A phenylalanine sits among the helices of our target, an RNA polymerase sigma factor from a Planctomycetota bacterium. Its ring belongs to a largely hydrophobic patch bordered by glutamines and charged residues, and this is the site for a 63-residue minibinder. Every structure and outcome here is a computer prediction, with nothing measured at the bench.

Target sequence: MSDNDHRLMERIRDGGDDVQAAMVELVERFQNELVGFFYHLCWDQLVAEELVQDVFVNVFRSRARYQPTAKVRTFLYRIAHNLWIDHIRRRKHHLSLDAEMGERSLRLMDVLRAPGDGDPENANRDATVRTRIQDAVDALPEGQREVFVLANNHGMKYQEIGEVLGIPEGTVKSRMHNAVRCLRDDLQDLLES

Starting binder: MSRRFARGLIEKLETIAADPDEPDGPGIARWVFLLAERDPAAYRRALGEMEPEPREEFIRRYL

Folding the sequences together gives this model.
Amino acid sequence: MSDNDHRLMERIRDGGDDVQAAMVELVERFQNELVGFFYHLCWDQLVAEELVQDVFVNVFRSRARYQPTAKVRTFLYRIAHNLWIDHIRRRKHHLSLDAEMGERSLRLMDVLRAPGDGDPENANRDATVRTRIQDAVDALPEGQREVFVLANNHGMKYQEIGEVLGIPEGTVKSRMHNAVRCLRDDLQDLLES
Amino acid sequence: MSRRFARGLIEKLETIAADPDEPDGPGIARWVFLLAERDPAAYRRALGEMEPEPREEFIRRYL
Repeated sequence: MSDNDHRLMERIRDGGDDVQAAMVELVERFQNELVGFFYHLCWDQLVAEELVQDVFVNVFRSRARYQPTAKVRTFLYRIAHNLWIDHIRRRKHHLSLDAEMGERSLRLMDVLRAPGDGDPENANRDATVRTRIQDAVDALPEGQREVFVLANNHGMKYQEIGEVLGIPEGTVKSRMHNAVRCLRDDLQDLLES
Repeated sequence: MSRRFARGLIEKLETIAADPDEPDGPGIARWVFLLAERDPAAYRRALGEMEPEPREEFIRRYL
């Protein structure tokens, strides 16, 4: 039986001297999937990690307000969503000032870190496919993009995605349908092989 | 937890703990202590220290 994540959050909310140890456990349990969430939205490993660090800082600072009415995972992704919205608002404000700074070097680091099988030709083809997928996902309207990432990367059911994003489940279904259609059209040549 | 992720988290927490207006600076400092205890090298790199700052030094400063 998996750990009871609700007990972990109760320790964080109510644990006195145990709070910080519980926070370390929470980070260890959820860091990787949260990094994956942000990575698929921004394609920048260092930015994704920084945003996840902000998620856990927010959890700690707001821990007294945790409501046990939702799953711990839903709670974490709701915070992650809000931080993502703040991030893209800040990025749009700075685009005219810093639009091209540093991003090319970060992409190179992502290519060097990509899980390859050691075959240089496979690594190069994988990087090209990732770029195509990145561009297609980035072309989606924001609401469609987040729905797609939550459903595709994390296997979230549409009801949970609605809770994370604060939208009705029917809107989640509609956005997922539109996202899949757009991605199929954009990536059709890769899918036909 | 990777060392790079731990370093970034420690840096954020130290910045917050250093703010005199932060209402829970001691709680944040204790969190930094536990992260540093698990990976002392990540703690030293996060602080940018040229010399090691061992767990005992951290305890004196924050606890």

That phenylalanine is the target's Phe56, and the binder reaches it with Phe5 from its first helix and Trp31 from its second. The first helix also runs past the target's Glu49, Gln53 and Val57, while the second lies along Gln20 and Val24. In the connecting loop, the binder's Glu22 and Asp24 pair with the target's Arg61 and Arg63. Each variant is built from the best design so far and compared with it.

The first mutation is Asp24→Glu, which lengthens the loop residue that forms a salt bridge with the target's Arg63. Following this change, the complex is predicted to be about equally stable, so the starting design stays. Glutamate keeps the bridge and also rests against the target's Phe60, but the extra reach brings no clear benefit by itself.

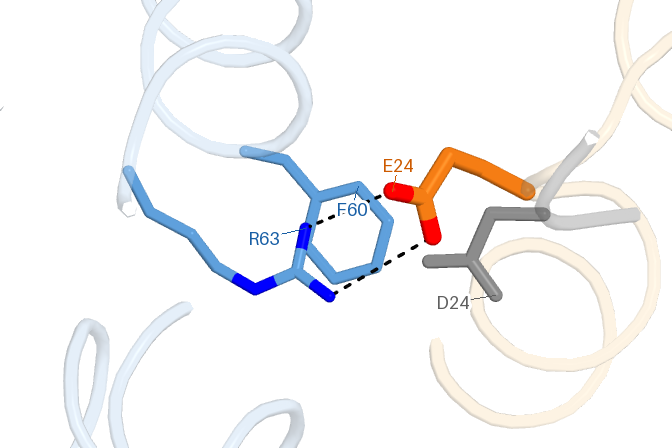
Asp24→Glu beside the target's Phe60 and Arg63, with the old side chain in gray, the new one in orange and target residues in blue. In every panel, a dashed line is a polar contact in that particular model; the discussion ignores those that don't recur across predictions.

Gly25→Ala adds a methyl group in the second helix, where the glycine has no steady contact with the target. With alanine in place, the modelled binder matches the best design so far, and the mutation is set aside. Alanine makes no lasting contact either. It generally suits a helix better than glycine does, but no such advantage shows here.

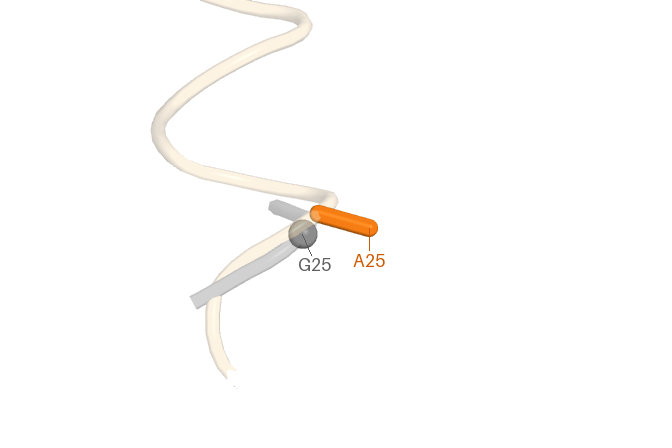
Gly25→Ala, with no target residue near enough to draw.

The next variant combines Asp24→Glu and Gly25→Ala with Ala41→Glu in the third helix. Of the old residues, only Asp24 engages the target, through Arg63. With all three mutations, predicted affinity rises, and they are carried forward together. Glu24 again adds contact with the target's Phe60, while Ala25 and Glu41 stay off the interface. Because Ala41→Glu is not tested alone, the gain could belong to it or to the combination.

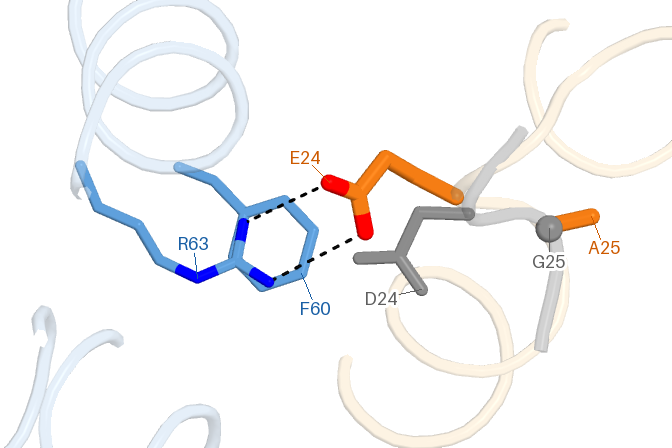
Asp24→Glu and Gly25→Ala, shown with the target's Phe60 and Arg63.

Leu34→Ala trims a second-helix side chain that lies against the target's Gln20 and Ala21. The computed complex is more stable afterward, and this becomes the best design so far. Ala34 touches only Gln20. Elsewhere, the binder's Leu9 gains contact with the target's Val27, and its Lys12 packs less closely against Asp54. The smaller side chain may let the binder settle a little differently on the site.

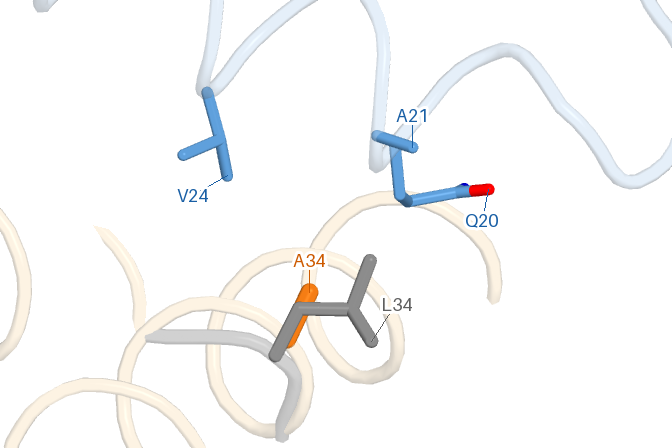
Leu34→Ala opposite the target's Gln20, Ala21 and Val24.

Glu14→Met removes a negative charge from the first helix, at a position with no regular partner on the target. With methionine in place, the binder is predicted to outperform the best design so far, and the mutation is kept. Met14 has no steady partner either, so the contacts do not explain the gain. An effect on the binder's own fold or charge is possible.

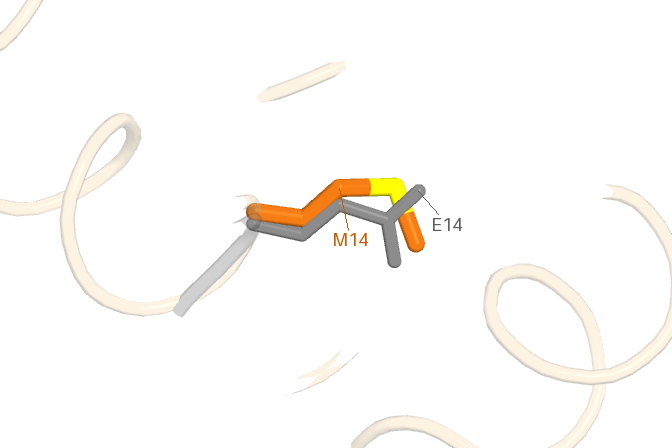
Glu14→Met, with no target residue close enough to appear.

Gly8→Asn puts a polar side chain where the first helix only grazes the target's Gln53. Predicted affinity stays about where it was, and glycine remains. Asparagine also just brushes Gln53, while the binder's Phe5 loses its contact with Val27 and its backbone hydrogen bond to Gln53. The interface appears able to absorb those losses.

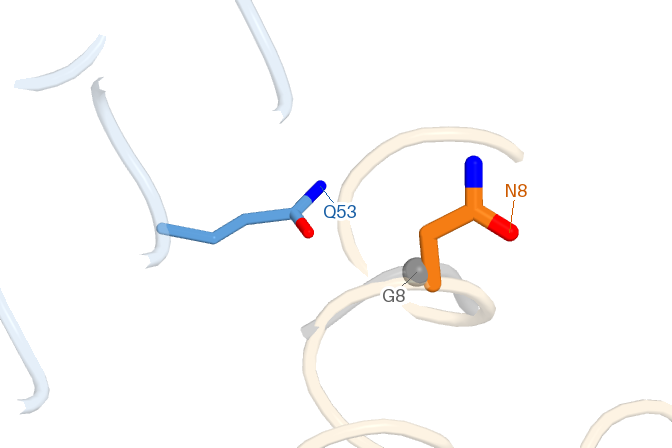
Gly8→Asn next to the target's Gln53.

Phe5→Asn, Gly8→Leu and Arg38→Asn arrive together. Phe5 nestles among the target's Val27, Gln31, Glu49, Val52, Gln53 and Phe56, and Gly8 skims Gln53. Arg38, in the second helix, leans on the target's Val24 and forms a salt bridge with Glu28. Following these mutations, the modelled complex is less stable, and the variant is dropped.

Asn5 holds on to Gln31 alone, Leu8 scarcely reaches Glu49 and Gln53, and Asn38 has only a glancing contact with Glu28. Removing the aromatic ring is a likely cause, but the lost salt bridge and the new leucine could contribute too.

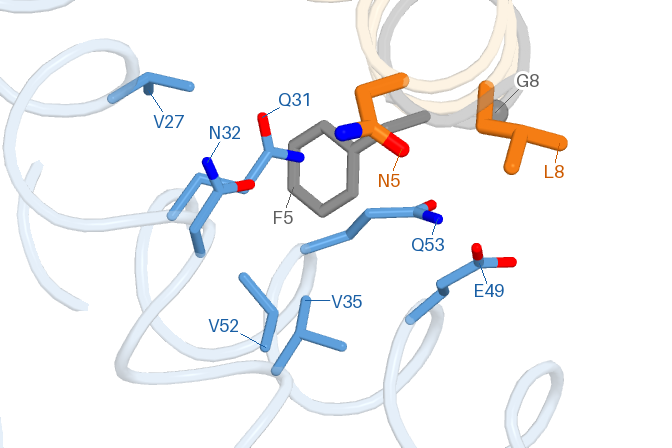
Phe5→Asn and Gly8→Leu among target residues including Val27, Gln31, Glu49, Val52 and Gln53.

Trp31→Phe shrinks the second-helix aromatic that now spans the target's Gln20, Met23, Phe56, Val57 and Phe60. With phenylalanine there, the binder is predicted to be level with the best design so far, which keeps its tryptophan. The smaller ring touches the target's Met23 and Val24. Meanwhile, the binder's Lys12 regains packing against Asp54, and its Phe5 loses Val27. Tryptophan's broad reach seems dispensable, at least when another aromatic takes its place.

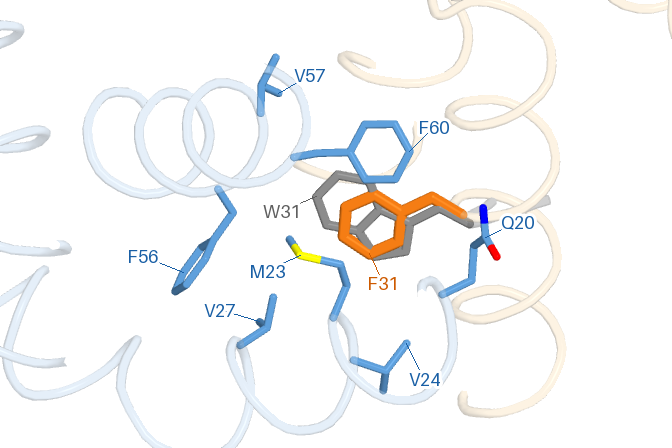
Trp31→Phe with the target's Gln20, Met23, Val24, Val27, Phe56, Val57 and Phe60.

Next door, Arg30→Leu replaces a charged residue that rests on the target's Gln20. The expected affinity is essentially unchanged, so arginine stays. Leucine rests on the same glutamine, which suggests that this contact needs some side-chain bulk more than it needs a positive charge.

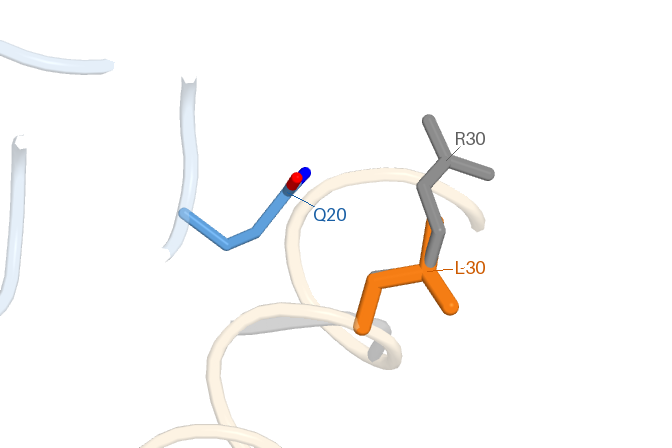
Arg30→Leu beside the target's Gln20.

Another variant joins Phe5→Trp, Glu22→Tyr and Arg30→Met. Phe5 occupies the pocket around the target's Val27, Val52 and Phe56, Glu22 pairs with Arg61, and Arg30 touches Gln20. Following the three mutations, the complex is predicted to be far less stable, and none is kept.

Trp5 retains the old ring's neighbors and adds a hydrogen bond to the backbone of the target's Glu49, but the binder's Leu9 loses Val27. Tyr22 trades the salt bridge for a hydrogen bond and packing with Arg61, and Met30 still meets Gln20. Crowding by the larger ring or loss of the charge pair could be responsible, and this variant cannot separate them.

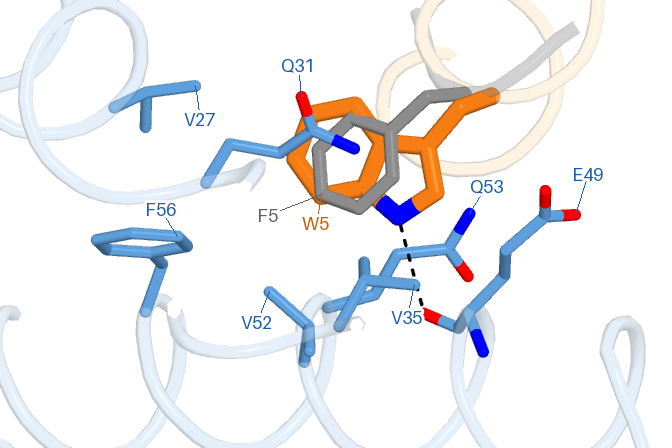
Phe5→Trp among target residues including Val27, Glu49, Val52, Gln53 and Phe56.

Glu24→Asp and Ala34→Leu restore two starting residues, alongside Gly27→Ala in the second helix. Beforehand, Glu24 contacts the target's Phe60 and Arg63, Ala34 touches Gln20, and Gly27 makes a backbone hydrogen bond to Gln20. With these in place, the modelled binder roughly ties the best design so far, which stands.

Asp24 keeps Arg63 but gives up Phe60, which Ala27 picks up without losing its hydrogen bond. Leu34 reaches the target's Gln20, Ala21 and Val24. Elsewhere, the binder's Lys12 gains a salt bridge with Glu50, while its Leu9, Trp31 and Leu35 lose Val27, Val57 and Val24, respectively. The gains and losses may simply cancel.

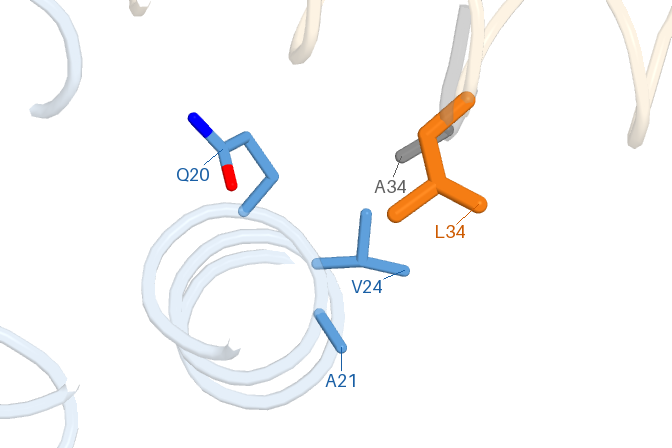
Ala34→Leu facing the target's Gln20, Ala21 and Val24.

Lys12→Arg, Ile16→Leu and Leu35→Met each preserve the character of a side chain. In the first helix, Lys12 lies on the target's Gln53 and pairs with Asp54, and Ile16 meets Val57. In the second, Leu35 meets Val24. With this trio, computed affinity holds steady, and the variant is not adopted.

Arg12 keeps its partners and adds a hydrogen bond to Gln53, as the binder's Phe5 loses its backbone bond to that residue. Leu16 still covers Val57, while Met35 hardly reaches Val24. Similar chemistry seems to do a similar job overall.

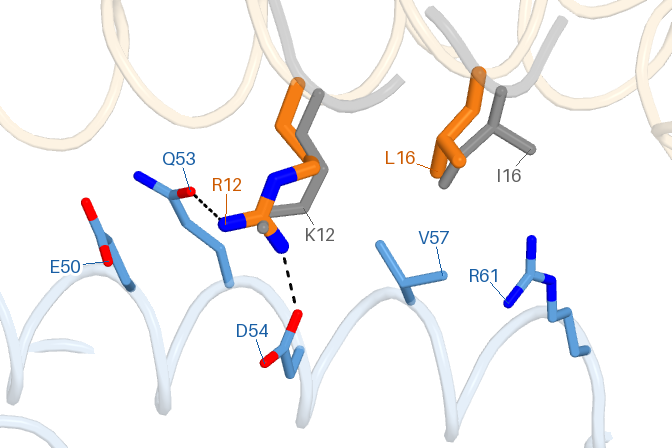
Lys12→Arg and Ile16→Leu with the target's Glu50, Gln53, Asp54, Val57 and Arg61.

Leu13→Arg changes a first-helix residue that makes only faint contact with the target's Val57. Following this mutation, the predicted complex is far less stable, and leucine stays. The variant cannot be placed reliably on the target, so there are no new contacts to read. Leu13 may help pack the binder's helices beside the hydrophobic patch, where a long, charged side chain would be hard to accommodate.

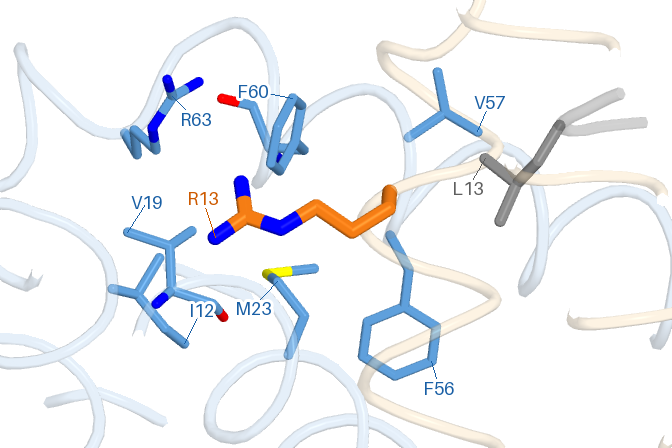
Leu13→Arg laid onto the earlier design's pose, with target residues including Met23, Phe56, Val57 and Phe60.

One helical turn away, Leu9→Lys alters a residue that sits against the target's Val27 and Gln53. With lysine in place, the binder is predicted to fall far short of the best design so far, and the mutation is discarded. No trustworthy bound arrangement emerges. A plausible reason is the cost of drawing a charged group out of water into a space suited to leucine.

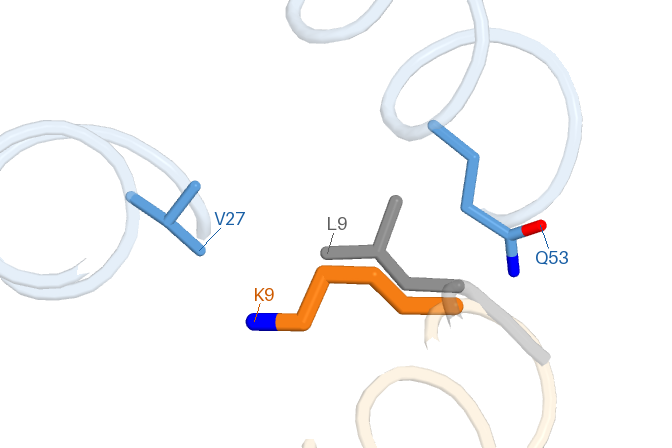
Leu9→Lys near the target's Val27 and Gln53.

Arg4→Lys swaps the basic residue near the start of the first helix that pairs with the target's Glu49. Predicted affinity remains much the same, and arginine is retained. Lysine forms the same salt bridge, although the binder's Phe5 loses its backbone hydrogen bond to Gln53. Either positive side chain appears to serve here.

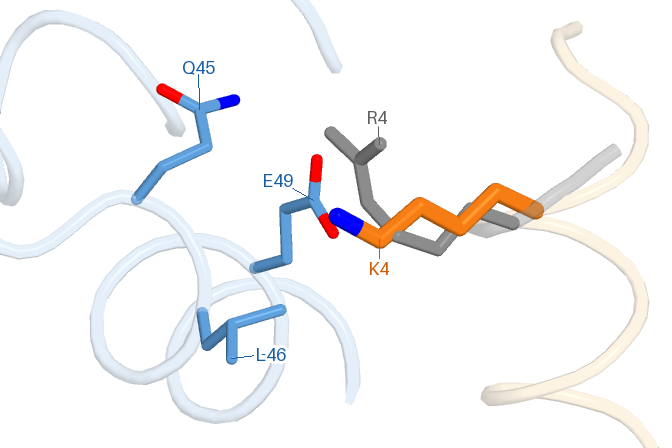
Arg4→Lys with the target's Gln45, Leu46 and Glu49.

Leu9→Arg returns to the leucine that contacts the target's Val27 and Gln53. The computed complex is far less stable after the swap, so leucine stays. The binder has no dependable position on the target. Arginine's length and capacity for hydrogen bonding apparently cannot make up for placing a polar group here.

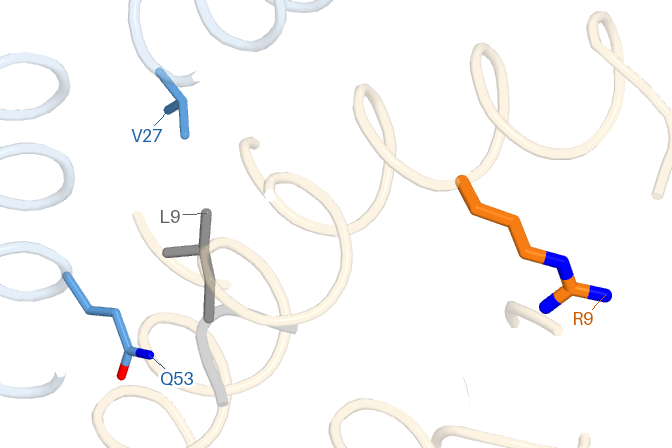
Leu9→Arg overlaid on the earlier design's pose, beside the target's Val27 and Gln53.

Leu35→Met now appears alone, at the second-helix position that rests on the target's Val24. With methionine in place, the modelled binder is on a par with the best design so far, and the mutation is left out. Met35 only skims Val24, suggesting that close packing at this spot is not essential.

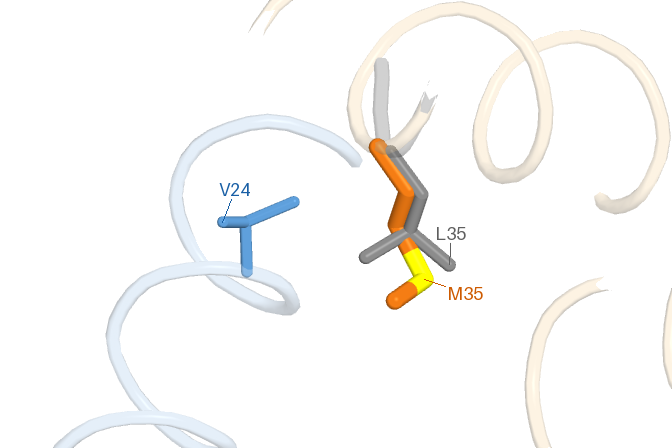
Leu35→Met next to the target's Val24.

Leu9→Asn puts an uncharged amide in place of the leucine touching the target's Val27 and Gln53. With this mutation, predicted affinity falls sharply, and leucine is kept. Asn9 holds Gln53 but loses Val27. The binder's Met1 also loses Val27, and its Arg4 and Phe5 both let go of Glu49, which its Ala6 now touches. Since asparagine is neutral, the problem shared by the position 9 variants is probably polarity and lost hydrophobic packing, beyond charge alone.

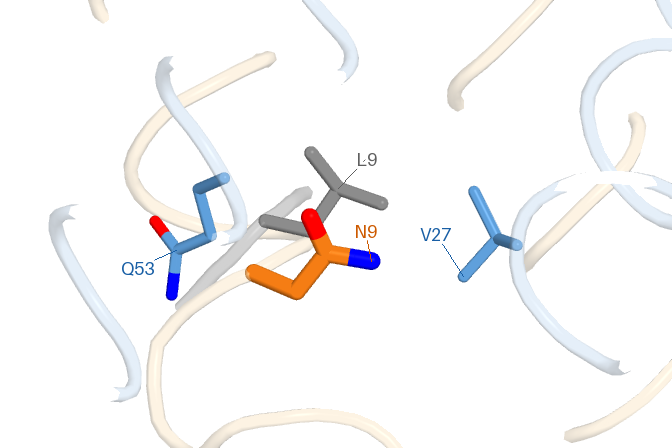
Leu9→Asn beside the target's Val27 and Gln53.

The best design overall carries Glu14→Met, Asp24→Glu, Gly25→Ala, Leu34→Ala and Ala41→Glu. It is predicted to be a far better binder than the starting design, and its interface is modelled with confidence.

Final sequence: MSRRFARGLIEKLMTIAADPDEPEAPGIARWVFALAERDPEAYRRALGEMEPEPREEFIRRYL

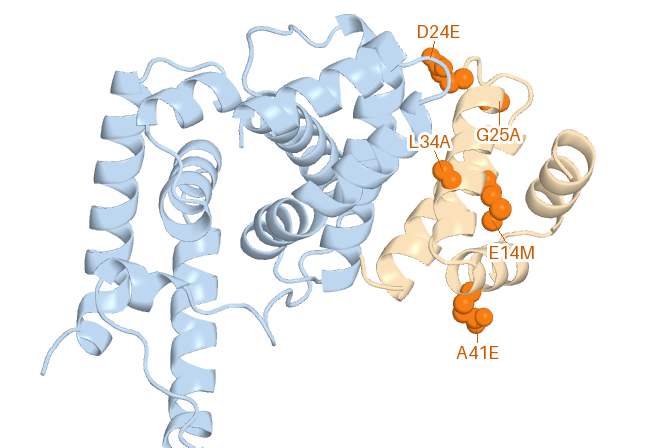
The whole final complex, with the target in pale blue, the binder in pale orange and the side chains that differ from the start as orange spheres.

For this target, the predictions favor a hydrophobic face on the binder's first helix: phenylalanine at position 5, reaching the target's Val27, Val52 and Phe56, with leucines at 9 and 13. The clearest things to avoid are polar or charged residues at 9 and arginine at 13. Variants with asparagine or tryptophan at 5 also fare worse, though both carry other mutations. On the second helix, the predictions accept tryptophan or phenylalanine at 31, arginine or leucine at 30, and leucine or methionine at 35. At 34, they prefer alanine to leucine when that is the only change.

Around this core, the favored design matches the target's charges. Lysine or arginine at binder positions 4 and 12 faces Glu49 and Asp54, arginine at 38 faces Glu28, and acidic residues at 22 and 24 face Arg61 and Arg63, although no variant removes one of these charges alone. Positions off the interface deserve attention too, as methionine at 14 shows. Above all, the predictions favor keeping the first helix's hydrophobic side chains intact, while an added contact or hydrogen bond is no guarantee of a gain.